The target is a cytosolic fatty-acid binding protein domain-containing protein from Cyclophyllidea.

Target sequence: MDGFLGTWKMVSSEGFDQVMIRLGVDYLTRKTGNAIKPVIKIERHPDLPDTFTLQTINTFRSTLVQFKLGEPFLETTVDGRKVKTVITLEKSEHGGSWILRQCQVGDKVADIERRLVGSNEMHVVRSQ

Starting nanobody, numbered sequentially along the chain: EVQLVESGGGLVQAGGSLRLSCVASGITFGLYLQAWYRQPPGNERDWVATINPYFTFSADSVKGRFTVSRDNAKNTLYLQMNSLEPEDTATYYCWDSRHNIWGQGTLVTVSS

Computed backbone of the complex, before any changes:
């Protein structure tokens, strides 16, 4: 987890267009919102052992989840889905780099992969 | 058809050990995660342990006593339970995240 702690700019994202459409974000706003890249904050909880927070902040919304690695928790996603979520660390198949994976299990399963790029940037891929 | 089947439960004395198995059919575990849960009599289903290809994670109540593992060649998830206590009495379930499916459960009873 230590390598993921900090404040990250999302330099690229994939698979989020359908979520934005469900939120009623129009085409021009989606394009403008991508030009103002979201901020991702990952922090250690100040009081709870082995506990972390994951915060995503963009122009329209801010989300926050509190978690321990590998321990399932209930989450309401930004687009209103109620899911069981597990966050884990993984090693990338192709390069030995680390992936922070958020697995959201509801009516459908969604995976969010977060990879560090450079010193303060993050690549985020959502698949469903 | 995708299916999970638990086995290895039974009656055991406090301080004893059991190894539970969960055999998957119709799927492979692959790069996805699986978990063990347990439901004590009259209570909600509680998380026990999680495994992915690289790491294992355990609830504080079982850390150091229970070990989750898996054998991809046998398509089987295991839970090694040592130093069993009466409060470990529960029906134990395996869960596969990829398909959001549960096994039928296997009962573990720990007598004092």
């Amino acid at each position: 987890m230590d390598g993921f702690l900090g404040t990250w700019k999302m330099v690229s994202s994939e698979g989020f267009d359908q979520v934005m459409i469900r939120l009623g974000v129009d085409y021009l706003t989606r394009k403008t919102g991508n030009a103002i890249k979201p901020v991702i904050k990952i922090e250690r909880h100040p009081d709870l052992p082995d506990t972390f927070t994951l915060q995503t902040i963009n122009t329209f919304r801010s989300t926050l989840v509190q978690f321990k690695l590998g321990e399932p928790f209930l989450e309401t996603t930004v687009d209103g889905r109620k899911v069981k979520t597990v966050i884990t660390l993984e090693k990338s198949e192709h390069g030995g780099s680390w992936i922070l994976r958020q697995c959201q299990v509801g009516d459908k399963v969604a995976d969010i992969e977060r990879r560090l790029v450079g010193s303060n940037e993050m690549h985020v891929v959502r698949s469903q | 058809e995708v299916q999970l089947v638990e086995s290895g439960g039974g009656l055991v004395q406090a301080g004893g050990s059991l190894r539970l198995s969960c055999v998957a059919s119709g799927i492979t575990f692959g790069l996805y995660l699986q978990a063990w849960y347990r439901q004590p009599p009259g209570n909600e289903r509680d998380w026990v342990a999680t495994i992915n290809p690289y790491f294992t994670f355990s609830a504080d109540s079982v850390k150091g006593r229970f070990t989750v593992s898996r054998d991809n060649a046998k398509n089987t998830l295991y839970l090694q339970m040592n130093s069993l206590e009466p409060e470990d009495t529960a029906t134990y379930y395996c869960w596969d995240s990829r398909h959001n499916i549960w096994g039928q459960g296997t009962l573990v009873t720990v007598s004092s």

All structures and effects on binding here are computed predictions, not measurements.

## Trial 1: position 57

What happens with asparagine in place of the binder's Phe57, in CDR2?

The swap is expected to hurt, so the starting nanobody remains the working design. The phenyl ring lies against the target's Leu69, Gly70 and Thr88. A small polar amide probably cannot cover that patch, and the variant has no reliable pose.

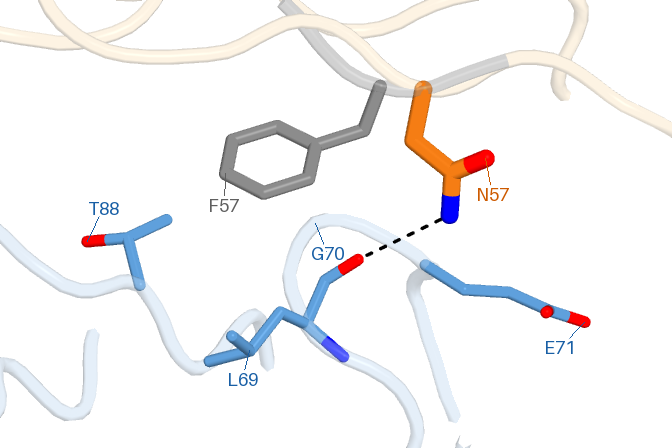
Asparagine in place of Phe57 near Leu69, Gly70 and Thr88, with the old side chain gray, the new one orange and target residues blue. Throughout, dashed lines are the polar contacts of just the one model drawn; the text counts only contacts that most of the models share.

## Trial 2: positions 50 and 97

How about glutamine in place of Thr50, in CDR2, with methionine in place of Ser97, in CDR3?

Together they are expected to hurt and are dropped. Thr50 rests against the target's Gly70 and hydrogen-bonds to its backbone, while Ser97 only grazes the target's Cys103, Val105 and Val109. Longer side chains may crowd these spots, but the pose becomes uncertain and neither swap can be singled out.

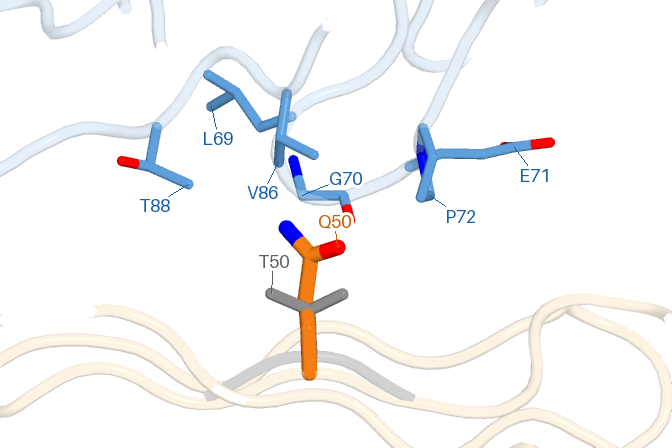
Glutamine in place of Thr50, laid onto the earlier pose near the target's Gly70, Glu71 and Pro72.

## Trial 3: position 52

What does tyrosine in place of Asn52, in CDR2, do?

It is expected to hurt, and asparagine stays. The compact amide hydrogen-bonds to the target's Thr88. A bulky ring may not fit there, though no trustworthy pose emerges to show this.

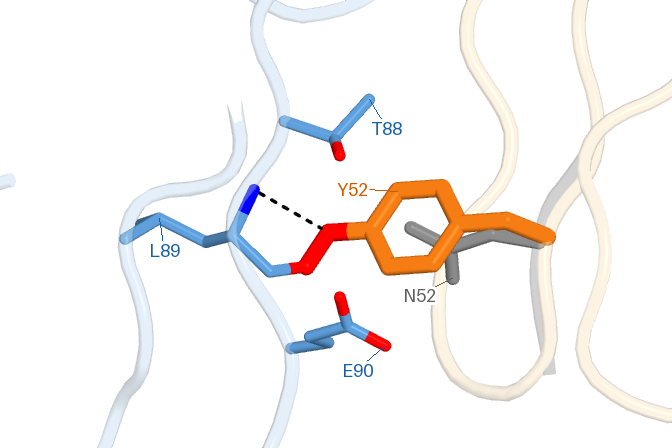
Tyrosine in place of Asn52, beside the target's Thr88, Leu89 and Glu90.

## Trial 4: position 31

And arginine in place of Leu31, in CDR1?

This swap is expected to help greatly and joins the working design. Leucine only brushes the target's Glu93, and arginine only brushes its Glu90, while the binder's Asn52 loses its hydrogen bond to the target's Thr88. A positive charge may suit these acidic neighbors, but the contacts do not explain so large a gain.

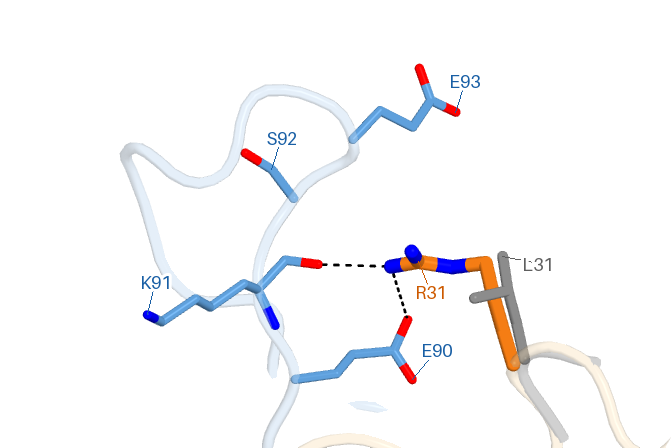
Arginine in place of Leu31, near the target's Glu90, Lys91 and Glu93.

## Trial 5: positions 33 and 95

What follows from proline in place of Leu33, in CDR1, and leucine in place of Trp95, in CDR3?

The pair is expected to hurt badly and is set aside. Leu33 meets the target's Val86, and Trp95 spreads across its Lys84, Val86 and Val105. No dependable pose remains. Either lost hydrophobic cover or proline's constraint on the backbone could be responsible.

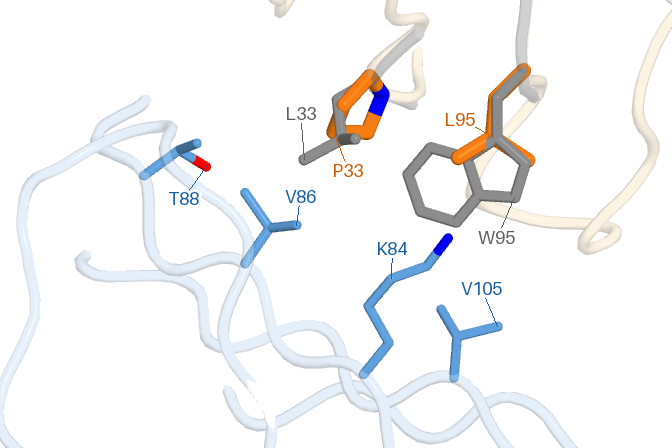
Leucine in place of Trp95 and proline in place of Leu33, laid onto the earlier pose near the target's Lys84, Val86 and Val105.

## Trial 6: position 97

What comes of glutamine in place of Ser97?

Expected to hurt, this swap is not kept. Glutamine settles against the target's Cys103, which serine hardly reaches, but the binder's Trp95 loses touch with the target's Val86. The new contact may not repay that hydrophobic loss.

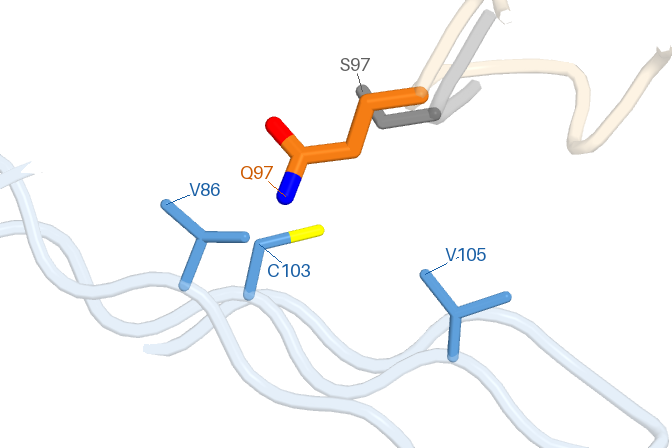
Glutamine in place of Ser97, with the target's Val86, Cys103 and Val105.

## Trial 7: position 52

How does phenylalanine in place of Asn52 fare?

It is expected to hurt a great deal, so Asn52 remains. In the working design, asparagine hydrogen-bonds to the backbone of the target's Leu89. Phenylalanine adds bulk and cannot form that bond, which may be why the binder cannot be placed with confidence.

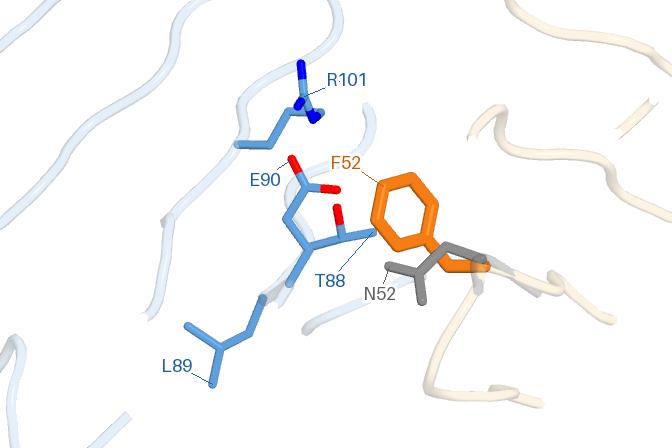
Phenylalanine in place of Asn52, near the target's Thr88, Leu89 and Glu90.

## Trial 8: position 54

What about methionine in place of Tyr54, in CDR2?

Little difference is expected, and the working design keeps tyrosine. Both side chains lie against the target's Glu90 and Lys91, and methionine also reaches its Trp98. The ring seems dispensable, and the added contact brings no clear gain.

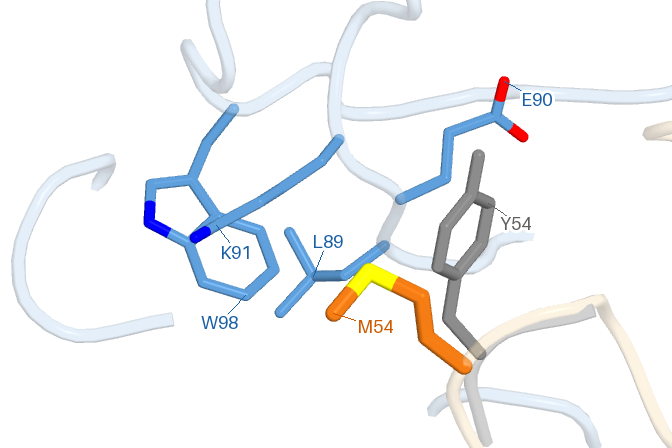
Methionine in place of Tyr54, with the target's Glu90, Lys91 and Trp98.

## Trial 9: position 57

What is the effect of methionine in place of Phe57?

The swap is expected to hurt severely and is discarded. Without the ring over the target's Leu69, Gly70 and Thr88, no convincing pose is found. Methionine is hydrophobic too, so the flat shape of the ring probably matters.

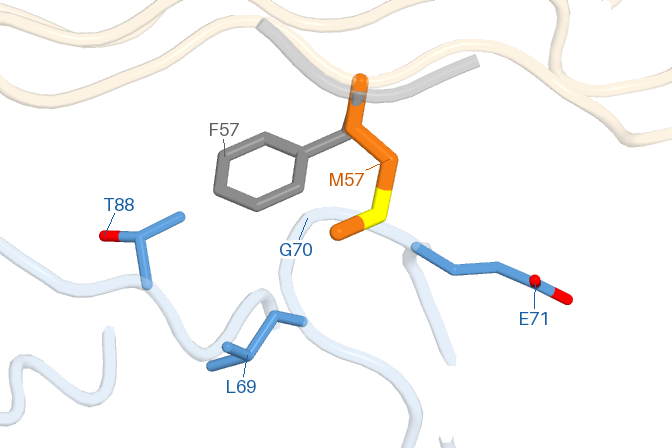
Methionine in place of Phe57, laid onto the earlier pose near the target's Leu69, Gly70 and Thr88.

## Trial 10: positions 52 and 57

Suppose methionine goes in place of Asn52 and asparagine in place of Phe57?

The combination is expected to hurt, leaving the working design unchanged. Met52 touches the target's Thr88 and Glu90 but lacks the hydrogen bond to its Leu89, while Asn57 bonds to the target's Leu69 backbone. The binder's Phe55 leaves the target's Leu89 and Trp98 for the patch Phe57 vacated, and its Tyr54 loses the target's Glu90. This rearrangement may be costly, though the swaps' shares cannot be separated.

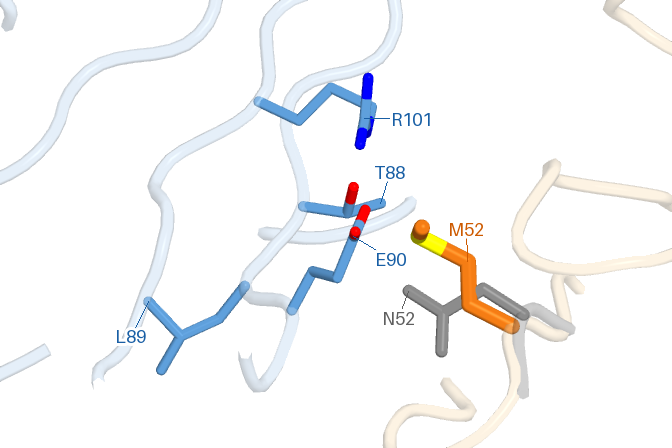
Methionine in place of Asn52, near the target's Thr88, Leu89 and Glu90.

## Trial 11: position 54

What happens with threonine in place of Tyr54?

Threonine is expected to help and is carried forward. It keeps tyrosine's contact with the target's Glu90 and, where tyrosine leaned on the target's Lys91, hydrogen-bonds to that residue's backbone. The binder's Asn52 also regains its bond to the target's Thr88. A short polar side chain may let CDR2 seat itself in a way that tyrosine and methionine do not.

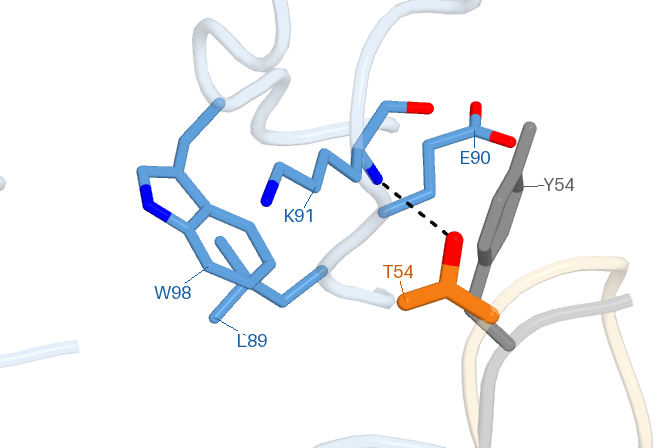
Threonine in place of Tyr54, with the target's Glu90, Lys91 and Trp98.

## Trial 12: position 57

And glutamine in place of Phe57?

That is expected to hurt, and phenylalanine stays. Glutamine trades the ring's broad contact for a hydrogen bond to the target's Leu69 backbone. Again the binder's Phe55 abandons the target's Leu89 and Trp98 for Leu69, Gly70 and Thr88, while its Thr54 loses the target's Glu90. One ring apparently cannot serve both patches.

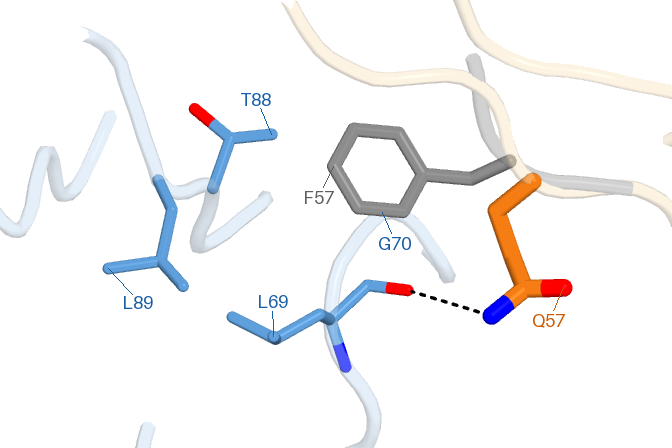
Glutamine in place of Phe57, near the target's Leu69, Gly70 and Thr88.

## Trial 13: positions 57 and 97

What comes of tyrosine in place of Phe57 together with glutamine in place of Ser97?

The pair is expected to help, and both enter the working design. Tyr57 keeps the ring contacts with the target's Leu69, Gly70 and Thr88 and adds a hydrogen bond to its Leu89 backbone. Gln97 reaches the target's Cys103. Elsewhere, the binder's Thr54 gains the target's Trp98 and its Arg31 is no longer close to the like-charged target Arg101, though its Leu33 and Trp95 loosen from the target's Val86. Since Gln97 alone was expected to hurt, tyrosine is the likelier source of the gain, but it is never tried alone.

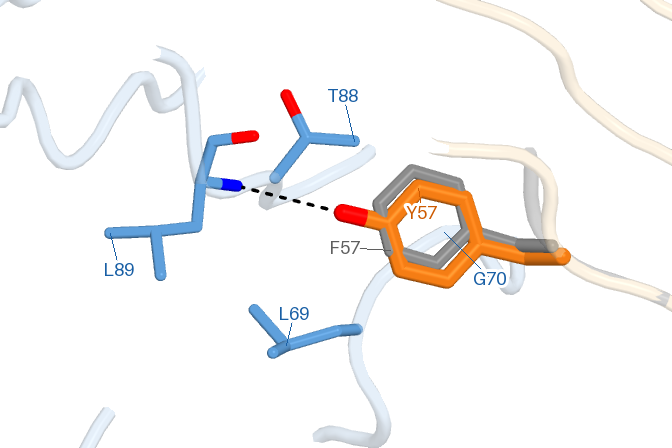
Tyrosine in place of Phe57, with the target's Leu69, Gly70, Thr88 and Leu89.

## Trial 14: positions 33 and 55

How about tyrosine in place of both Leu33 and, in CDR2, Phe55?

These swaps are expected to hurt, and neither is kept. Tyr33 presses against the target's Val86 and Cys103, whereas leucine only skims its Val86 and Thr88. Tyr55 keeps phenylalanine's contacts with the target's Leu89 and Trp98. However, the target's Lys84 loses both its hydrogen bond with the binder's Tyr37 and its contact with the binder's Trp95, which may outweigh the added packing.

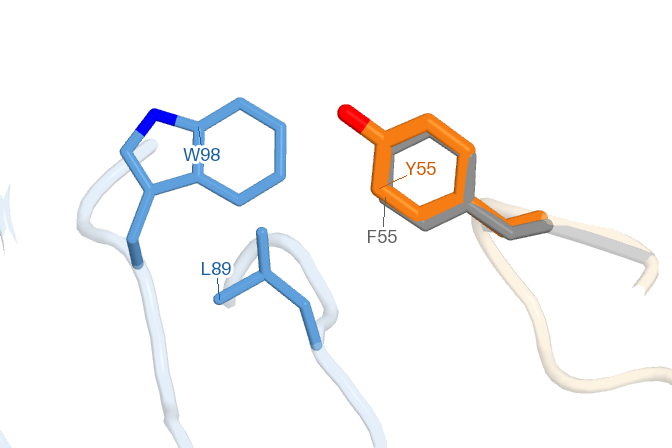
Tyrosine in place of Phe55, beside the target's Leu89 and Trp98.

## Trial 15: position 52

What does histidine in place of Asn52 do?

It is expected to hurt sharply, so asparagine is retained. Asn52 now hydrogen-bonds to the target's Thr88 and Leu89 backbone. Histidine can form such bonds too, yet yields no reliable pose, suggesting that a ring is the wrong shape here.

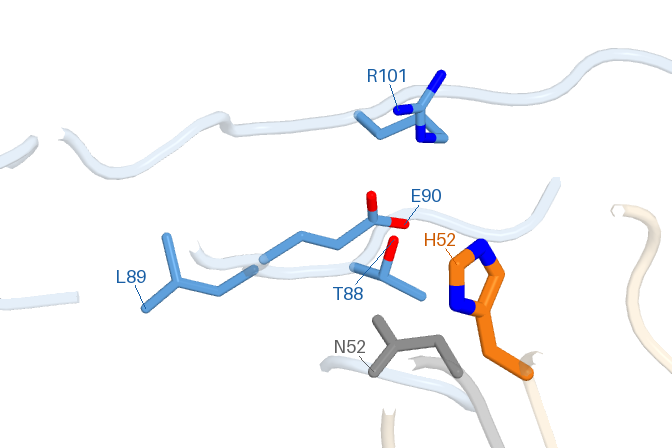
Histidine in place of Asn52, near the target's Thr88, Leu89 and Glu90.

## Trial 16: position 57

How does leucine in place of Tyr57 fare?

Leucine is expected to hurt considerably and is not adopted. It offers neither a flat face for the target's Leu69, Gly70 and Thr88 nor a hydroxyl for its Leu89 backbone, and the pose becomes uncertain. As with methionine, hydrophobicity alone seems insufficient.

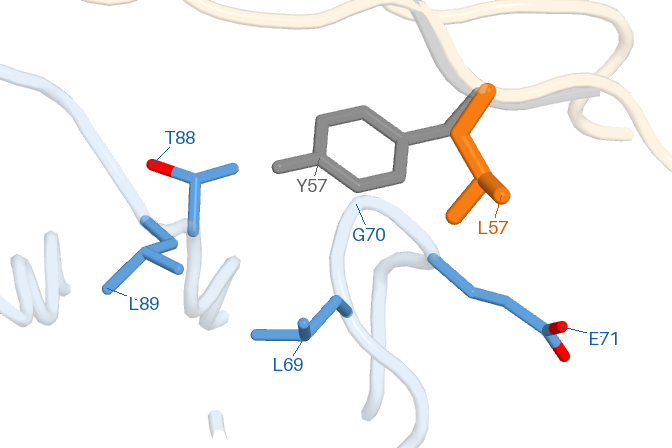
Leucine in place of Tyr57, laid onto the earlier pose near the target's Leu69, Gly70, Thr88 and Leu89.

## Trial 17: position 57

What about aspartate in place of Tyr57?

This swap is expected to hurt badly, and tyrosine stays. No credible pose is found. Aspartate probably cannot replace the ring's packing or reach the target's Leu89, and its charge would be costly to bury.

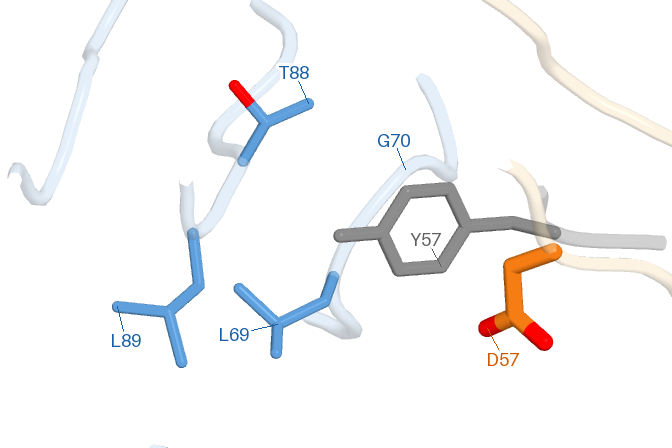
Aspartate in place of Tyr57, near the target's Leu69, Gly70, Thr88 and Leu89.

## Trial 18: position 50

What follows from valine in place of Thr50?

It is expected to hurt greatly, so threonine remains. Valine is nearly the same shape but lacks the hydroxyl that can hydrogen-bond to the target's Gly70 backbone. The variant cannot be confidently placed, suggesting that this bond is an anchor.

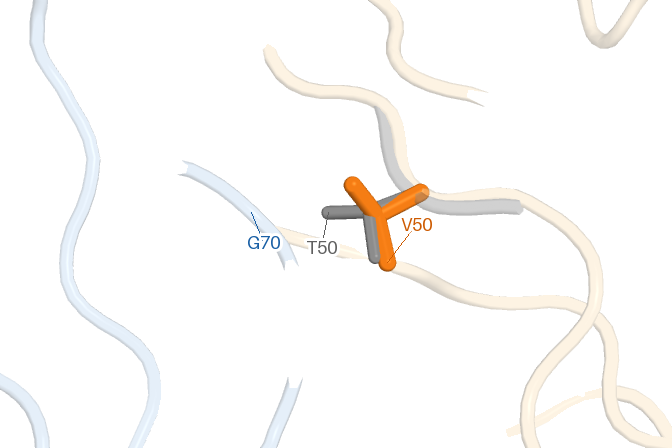
Valine in place of Thr50, laid onto the earlier pose beside the target's Gly70.

## What the predictions favor

The best design comes from trial 13 and carries Arg31, Thr54, Tyr57 and Gln97. Its modelled interface is confident, and it is predicted to bind far better than the starting nanobody.

Final sequence: EVQLVESGGGLVQAGGSLRLSCVASGITFGRYLQAWYRQPPGNERDWVATINPTFTYSADSVKGRFTVSRDNAKNTLYLQMNSLEPEDTATYYCWDQRHNIWGQGTLVTVSS

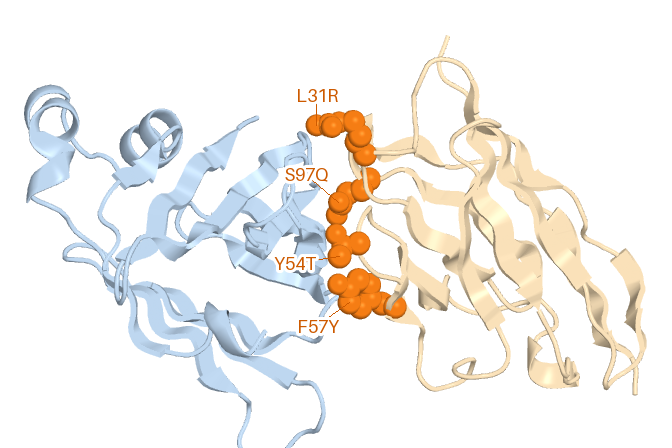
The whole final complex, with the target pale blue, the binder pale orange and side chains that differ from the start as orange spheres.

The predictions favor a CDR2 that combines small polar side chains with aromatic rings. The binder's Thr50, Asn52 and Thr54 hydrogen-bond to the target's backbone at Gly70, Leu89 and Lys91, respectively. Position 57 wants a ring over the target's Leu69, Gly70 and Thr88, probably best as tyrosine, while the binder's Phe55 covers the target's Leu89 and Trp98.

Around this core, arginine is favored at binder position 31, near the target's Glu90 and Glu93. The framework's Tyr37 and Trp47, never swapped, meet the target's Pro72, and Tyr37 also bonds to its Lys84. In CDR3, Trp95 covers the target's Lys84 and Val105, with Asn100 also against Val105. The binder's Gln97 has no demonstrated benefit of its own.

The predictions argue against rings at binder position 52, non-aromatic side chains at 57, losing the hydroxyl at 50, and swaps that add a contact while pulling neighboring residues off the target.